# An antibody Fv against a Nif11 domain protein

The target was a Nif11 domain-containing protein from Halalkalibacter.

Target sequence: MNSMEQLVDFLEVVRHDIRLKQNVQALLEQGKEVFVEGLVTLANNEYGYSLDKGEVMRIIEGEIEVAFNNWHQQYINCK

Starting Fv, numbered sequentially along each chain: VH: EVQLVESGGGLVQPGGSLRLSCAASGFNFSNHVMSWVRQAPGKGPEWVANILLSGKYTHYVDSVKGRFTISRDNAKNSLYLQMNSLRAEDTAVYYCARDNLIVGVFAYWGQGTLVTVSS VL: DIQMTQSPSSLSASVGDRVTVTCRASEFIYSFVNWYQQKPGKAPKVLIYAASGLLSGVPSRFSGSGSGTDFTLTISSLQPEDFATYYCQQDVGERYTFGQGTKLEIK

Modelled complex:
């Protein structure tokens, strides 16, 4: 499985687990690098994925950057 | 500039079918969760369905399960809603909306396309 | 599904007034509430996410608060352009639900 397939599988998990959703949401407030690092670490260490940080960064860089610009001026919760 | 443009609405009889399309531009479409949200005349919005990045995972409101199918074509930057067995209560403006990666915050909406289900 | 009940259903207020709209969830939803403004003929526009997060470009007179089941949207000094219908929406899980709306009329 490539990182996109694994990311999509993990996102499905996150969106259906309220505690995990809260934890991942909180990472967004800390910036894009912390968010990606935290997301990948959580997926790999706790859920047995093998996500590549660089590939995940490229996949969500556009999403984070748009949300970050919109929300960082106030604060962030990607979401 | 993010743009979402819906099409395919119209007048249809109960039991009929329609296929809605949403053309996306100004962002990397394949990296976003997408939703359909509808709003009946004089009512609040109702979320209908979403589809994750690759299209592998889809979710529906109960009232449309088995009748509606959400799909996406990432190569064409397009989102679709196939609506079968239409009912009068499906009458609404249908919006294409860009979902958030993790939660359902709809920061970008199209202008909507009207679906009227009437005899 | 989680029901979101707004009150009041409608209200009239004058420019400069402080306006508060409330939203109650039928079960505990932490802070997974978003607030939208909708003007006639337009799609809804999100103002607040995560109960209290203000989106970029939204005037600072708008604020959100609450957690658990009870949430409020406050406009601290009402302006003429705030005439609209306001909706809360929960996003705890994948089956999002909206409140029925509060129509704000400016006198």
């Amino acid at each position: 499985m490539n990182s996109m397939e694994q990311l999509v599988d993990f996102l499905e998990v996150v969106r259906h687990d309220i505690r995990l959703k809260q934890n991942v949401q909180a990472l967004l407030e800390q910036g894009k690098e912390v968010f990606v690092e935290g997301l990948v670490t959580l997926a790999n260490n706790e859920y047995g994925y093998s996500l590549d940080k660089g590939e995940v960064m490229r996949i969500i860089e556009g999403e984070i950057e748009v949300a970050f610009n919109n929300w960082h001026q106030q604060y962030i919760n990607c979401k | 500039e993010v743009q979402l443009v819906e099409s395919g609405g119209g007048l249809v009889q109960p039991g009929g079918s329609l296929r809605l399309s949403c053309a996306a531009s100004g962002f990397n479409f394949s990296n976003h969760v997408m939703s359909w949200v509808r709003q009946a005349p004089g009512k609040g919005p109702e979320w209908v369905a979403n589809i994750l990045l690759s299209g592998k995972y889809t979710h529906y409101v109960d009232s449309v399960k088995g009748r509606f199918t959400i799909s996406r074509d990432n190569a064409k930057n397009s989102l679709y809603l196939q609506m079968n067995s239409l009912r009068a209560e499906d009458t609404a403006v249908y919006y294409c909306a860009r979902d958030n990666l993790i939660v359902g915050v709809f920061a970008y909406w199209g202008q909507g396309t009207l679906v009227t289900v009437s005899s | 599904d989680i029901q979101m009940t707004q009150s009041p259903s409608s209200l009239s207020a004058s420019v400069g007034d402080r306006v508060t709209v409330t939203c109650r969830a039928s079960e505990f939803i932490y802070s997974f509430v978003n607030w939208y403004q909708q003007k006639p003929g337009k799609a809804p526009k999100v103002l607040i996410y995560a109960a209290s997060g203000l989106l970029s470009g939204v005037p600072s007179r708008f604020s959100g608060s609450g957690s658990g089941t009870d949430f409020t949207l406050t406009i601290s000094s009402l302006q003429p352009e705030d005439f609209a219908t306001y909706y809360c929406q929960q996003d705890v899980g994948e089956r999002y639900t909206f409140g029925q709306g509060t129509k704000l009329e400016i006198k």

All structures and binding outcomes here came from computation, and none was measured.

## CDR-H2 and the light-chain loops

The first step combined heavy p.Leu52Val with light p.Asp91Met. In the starting design, the initial reference, heavy Leu52 lay against target Leu11, Glu12 and Arg15, while light Asp91 made a backbone hydrogen bond with target Lys21. The pair ranked far lower, and the Fv could not be placed reliably. Valine may have been too short, or methionine ill suited beside a lysine.

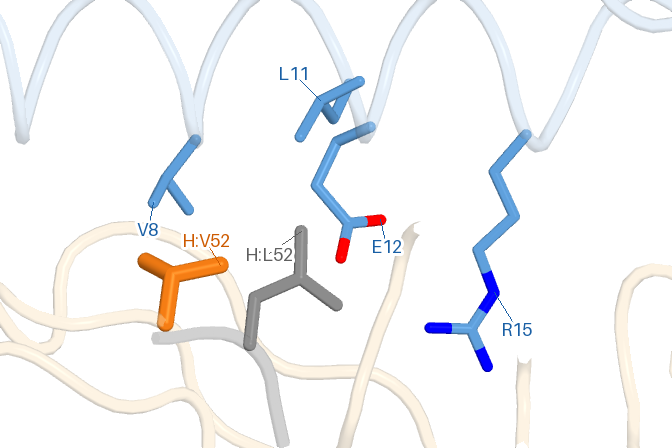
Heavy p.Leu52Val by target Val8, Leu11, Glu12 and Arg15, with the old side chain gray, the new one orange and target residues blue. Dashes in these pictures mark polar contacts in a single prediction; the text goes by what most predictions agree on, which may be fewer bonds.

Next came heavy p.Leu53Phe with light p.Asp91Arg, replacing a leucine that rested on target Met4 and Val8 and, again, the aspartate by Lys21. This was computed to be strongly unfavorable, with no dependable binding geometry. A positive charge near the target lysine was one plausible cause, the bulkier ring another.

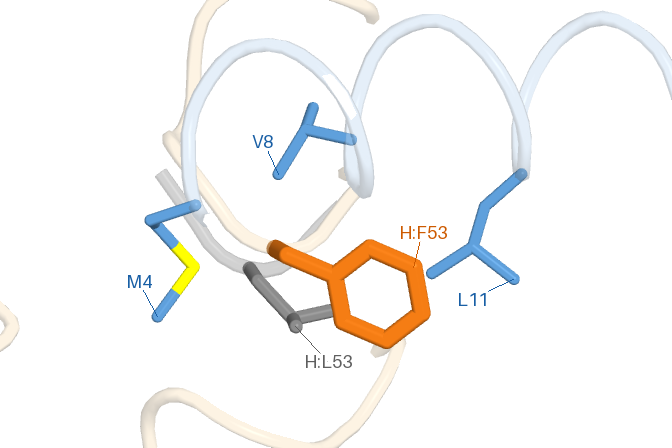
Heavy p.Leu53Phe overlaid on the reference pose, with target Met4, Val8 and Leu11.

Heavy p.Lys56Leu was paired with light p.Ser56Thr. The lysine formed a salt bridge with target Asp9, and the serine only grazed target Asn69, Asn70 and Trp71. The variant ranked far lower and its placement was uncertain. Leucine could not have kept the salt bridge, though the threonine may also have contributed.

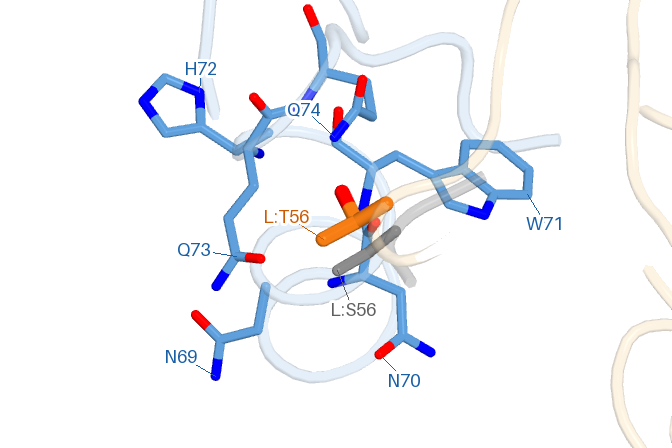
Light p.Ser56Thr overlaid on the reference pose, with target Asn69 through Gln74.

## CDR-H3 and the light-chain loops

In heavy p.Val103Leu with light p.Ser52Arg, the original valine touched target Lys21 and the serine had no lasting contact. The result was predicted to be neutral, so the reference stayed. Heavy Leu103 met target Gln25 instead, light Arg52 remained unengaged, and heavy-chain contacts with target Leu11 and Val66 lapsed. The longer side chain seemed merely to exchange partners.

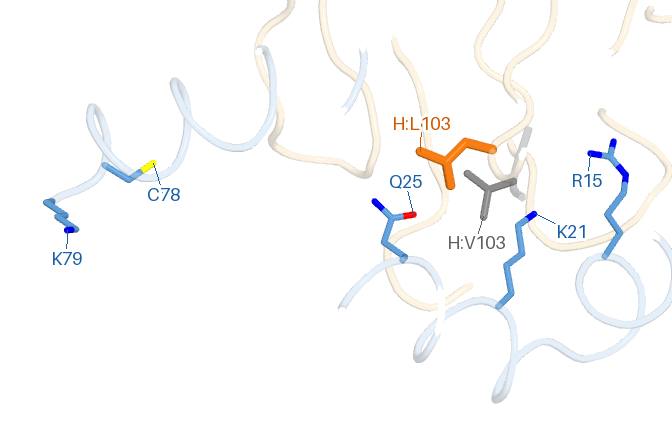
Heavy p.Val103Leu among target Arg15, Lys21, Gln25, Cys78 and Lys79.

The following step joined heavy p.Tyr108Gln to light p.Val92Glu. The tyrosine leaned on target Val66, and the valine touched target Ile18 and made a backbone hydrogen bond with Lys21. Together they were predicted to be strongly deleterious, and no trustworthy pose emerged. Both put polar groups where hydrophobic target residues had been covered, which may explain the loss.

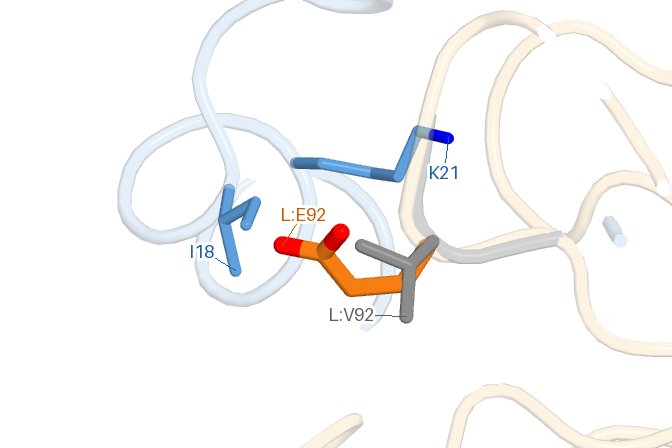
Light p.Val92Glu overlaid on the reference pose, with target Ile18 and Lys21.

## CDR-H2, CDR-L1 and CDR-L2

Heavy p.Leu53Gln altered only the residue over target Met4 and Val8. It ranked lower. Glutamine reached the same partners, but the pose shifted. Heavy Leu52 lost target Leu11 and Glu12, and heavy Asn31 lost its hydrogen bond to the target Ile59 backbone, while heavy Asn100 gained one to the Glu63 backbone. An amide was probably a poorer match than leucine for this nonpolar patch.

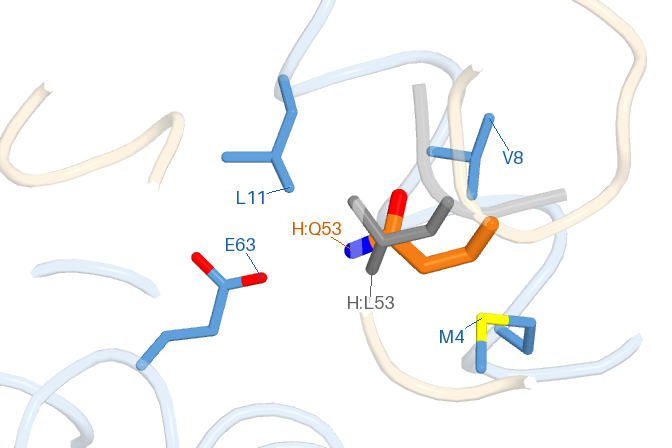
Heavy p.Leu53Gln with target Met4, Val8, Leu11 and Glu63.

Light p.Tyr30Trp/p.Ser56Asn changed a tyrosine lying on target Ile18 and Gln22, along with the serine that skimmed Asn69 to Trp71. The computed effect was unfavorable. Tryptophan kept the same partners and asparagine added a hydrogen bond to target Asn70, so the contacts did not explain the drop.

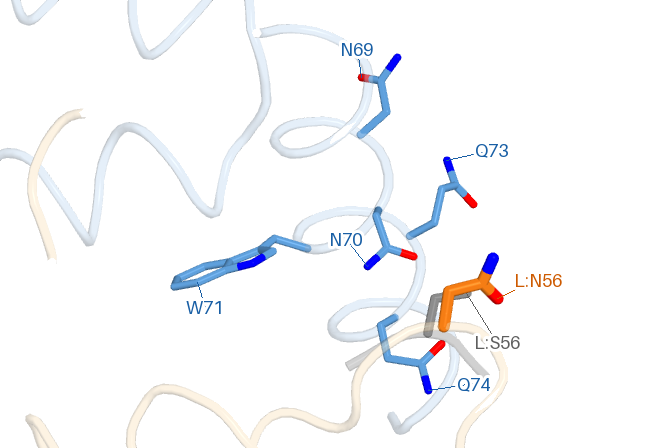
Light p.Ser56Asn near target Asn69, Asn70, Trp71, Gln73 and Gln74.

Heavy p.Leu52Tyr with light p.Ser56Thr revisited that serine and the leucine against target Leu11, Glu12 and Arg15. This combination ranked lower, without a well-defined pose. With the valine result, it suggested that heavy position 52 suited a leucine-sized residue, although neither replacement was tested alone and this threonine had appeared in another losing pair.

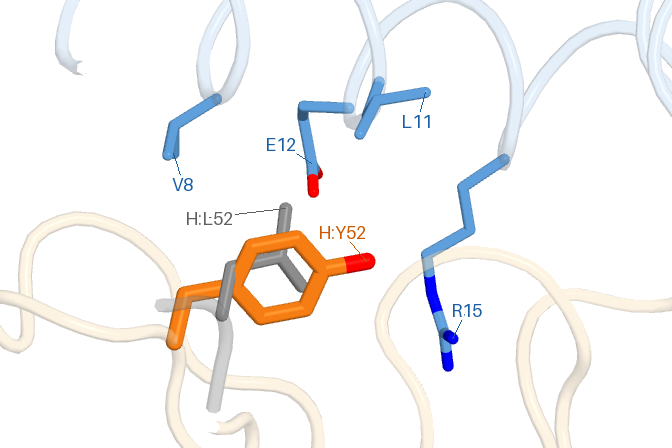
Heavy p.Leu52Tyr with target Val8, Leu11, Glu12 and Arg15.

## Around target Lys21 and His16

Heavy p.Gly104Asp came with light p.Asp91Asn. The glycine had no stable target contact, and the aspartate had its backbone hydrogen bond with target Lys21. The pair was predicted to be beneficial and became the reference. Heavy Asp104 formed a salt bridge with Lys21, while light Asn91 preserved the backbone bond. The pose shifted, bringing heavy Ile102 onto target Leu28 and light Tyr49 to Ala67 and Asn70, while heavy-chain contacts from Asn31 to target Ile59 and from Leu52 to Leu11 disappeared. In effect a negative charge had moved between chains, perhaps to a better spot for meeting the lysine, but neither change could be credited separately.

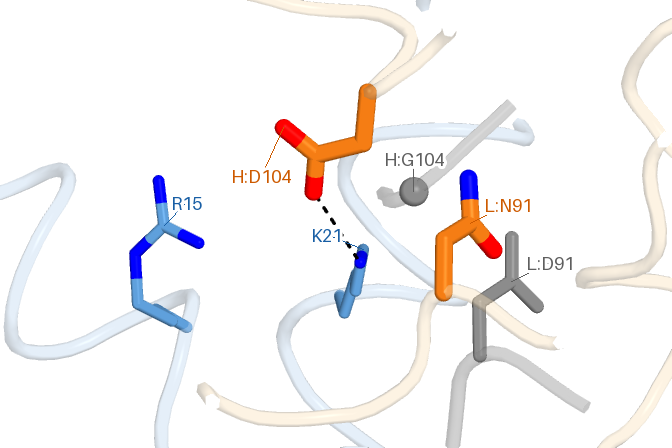
Heavy p.Gly104Asp and light p.Asp91Asn with target Arg15 and Lys21.

On that background, heavy p.His59Tyr was combined with light p.Val92Glu. The histidine hydrogen-bonded to target Glu12, and the valine still touched Ile18. The design ranked far lower and could not be positioned with any certainty. Glutamate at light position 92 had now featured in two large losses, hinting that charge was unwelcome beside the target isoleucine, though it had company each time.

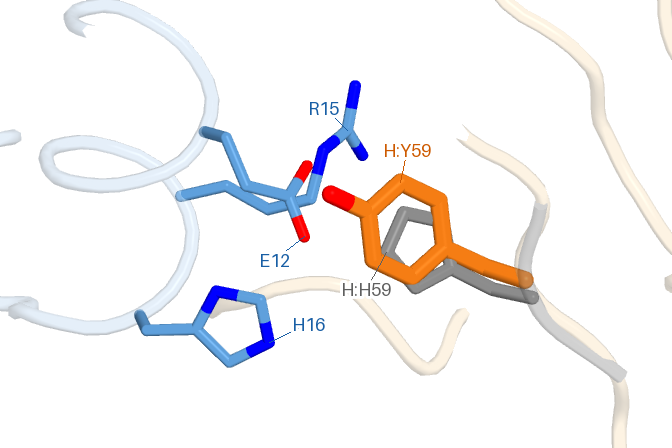
Heavy p.His59Tyr overlaid on the reference pose, with target Glu12, Arg15 and His16.

Light p.Phe32Ser removed a ring spanning target Ile18, Lys21, Gln22 and Gln25. This change was computed to be unfavorable. Serine offered only a hydrogen bond to Gln22, and scattered contacts came and went elsewhere. A small polar group apparently could not replace the broad surface that the ring had covered.

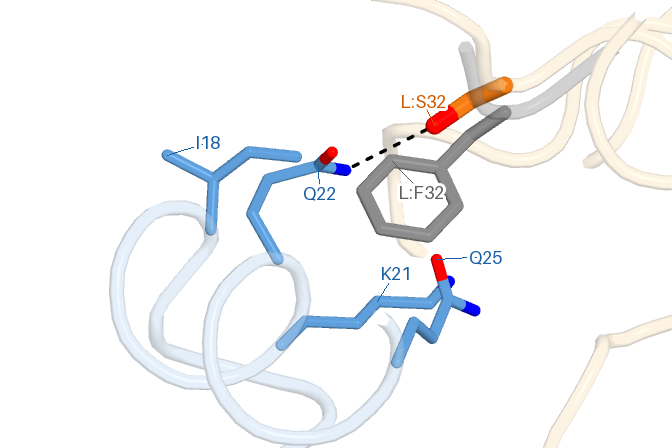
Light p.Phe32Ser with target Ile18, Lys21, Gln22 and Gln25.

Light p.Glu94Pro replaced a glutamate that touched and hydrogen-bonded to target His16 while sitting near the like-charged Glu12. It ranked higher and was carried forward. Proline kept the His16 contact, and light Val92 regained its backbone bond with target Lys21, although light Leu54 lost one with Asn70. Relief of charge repulsion was a likely reason, possibly helped by a stiffer CDR-L3.

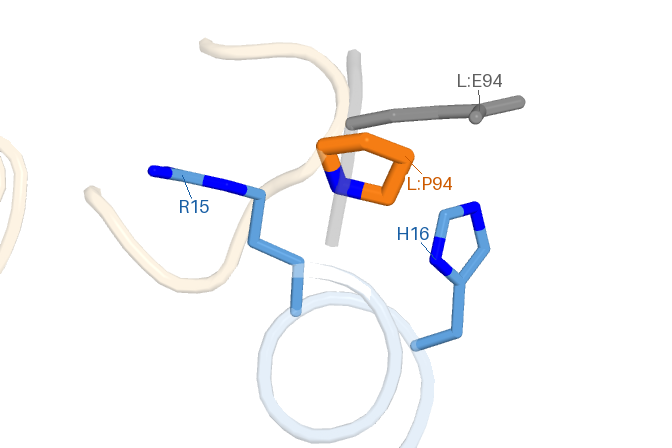
Light p.Glu94Pro beside target Arg15 and His16.

## Along the target's N-terminal helix

The next step was heavy p.Asp99Arg/p.Leu101Ile. Heavy Asp99, originally salt-bridged to target Arg15, by then had no persistent contact. Heavy Leu101 touched target Leu11 and made backbone hydrogen bonds with Arg15 and Glu63. The pair was computed to be favorable and became the new reference. Heavy Ile101 covered target Val8 as well as Leu11, without those backbone bonds, and heavy Asn31, Leu52 and Leu53 gained target Met4, Glu12 and Glu5, respectively. Heavy Lys56 and Tyr57 lost their bonds to target Asp9. Better packing along the helix may have outweighed these losses. Heavy Arg99 sat near the like-charged Arg15, so its contacts suggested no benefit of its own.

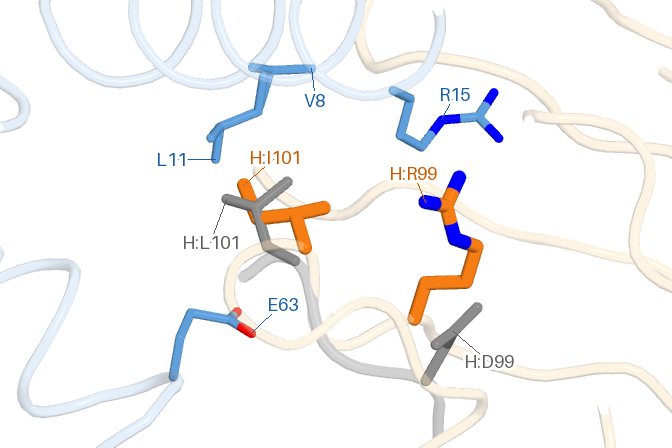
Heavy p.Asp99Arg/p.Leu101Ile with target Val8, Leu11, Arg15 and Glu63.

Heavy p.Leu53Met then changed the leucine lying across target Met4, Glu5 and Val8. The prediction was deleterious. Methionine kept all those partners, so the contacts gave no explanation, though leucine's compact, branched shape may simply have fitted better.

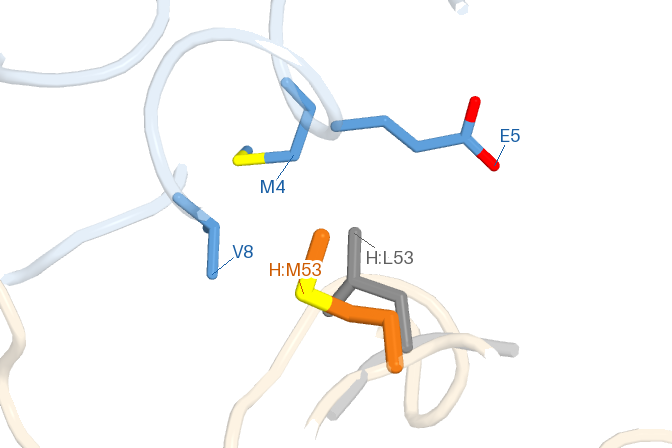
Heavy p.Leu53Met against target Met4, Glu5 and Val8.

Heavy p.Leu53Met was also tried with light p.Leu54His. The heavy leucine had the contacts just described, and the light one touched target Asn70 and once more made a backbone hydrogen bond with it. This variant ranked lower. The methionine missed target Glu5, and the histidine left Asn70 for Gln74. Since methionine alone had already lost ground, the histidine's effect was unclear.

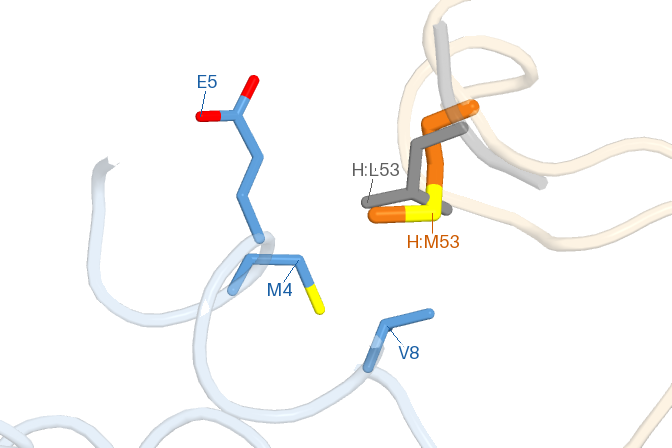
Heavy p.Leu53Met from the paired change, with target Met4, Glu5 and Val8.

## The whole interface

The best design carried heavy p.Asp99Arg/p.Leu101Ile/p.Gly104Asp and light p.Asp91Asn/p.Glu94Pro. It ranked far higher than the start, and its interface was predicted with confidence.

Final sequence: VH: EVQLVESGGGLVQPGGSLRLSCAASGFNFSNHVMSWVRQAPGKGPEWVANILLSGKYTHYVDSVKGRFTISRDNAKNSLYLQMNSLRAEDTAVYYCARRNIIVDVFAYWGQGTLVTVSS VL: DIQMTQSPSSLSASVGDRVTVTCRASEFIYSFVNWYQQKPGKAPKVLIYAASGLLSGVPSRFSGSGSGTDFTLTISSLQPEDFATYYCQQNVGPRYTFGQGTKLEIK

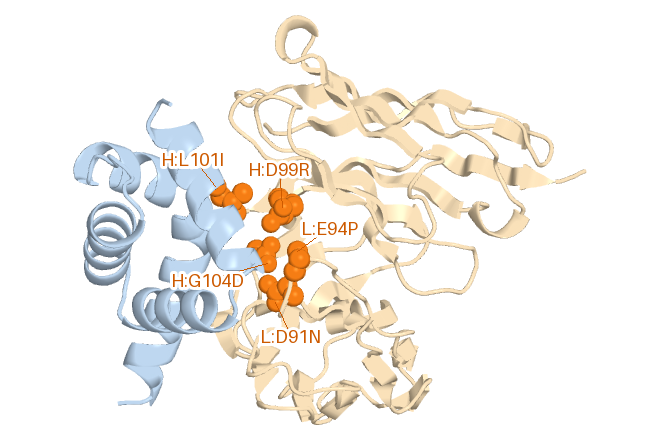
The final complex, with the target pale blue, the Fv pale orange and side chains differing from the start as orange spheres.

The predictions favored branched hydrophobic residues along the target's first helix, with heavy Leu52, Leu53 and Ile101 covering the stretch from target Met4 to Glu12. Nearby, heavy Ile102 lay against target Phe35, Ile60 and Ile64, though it was never varied. Around target Ile18, Lys21, Gln22 and Gln25, the preferred design had aromatic light Tyr30 and Phe32 and nonpolar Val92. Target Lys21 was best served by an acid at heavy 104 together with asparagine at light 91, and the region by target His16 by an uncharged proline at light 94.

The predictions argued most directly against glutamine or methionine at heavy 53, a small polar residue at light 32, and keeping an acid at light 94 near target Glu12. Less certainly, because the changes came in pairs, they disfavored resizing heavy Leu52, long side chains at light 91 and glutamate at light 92.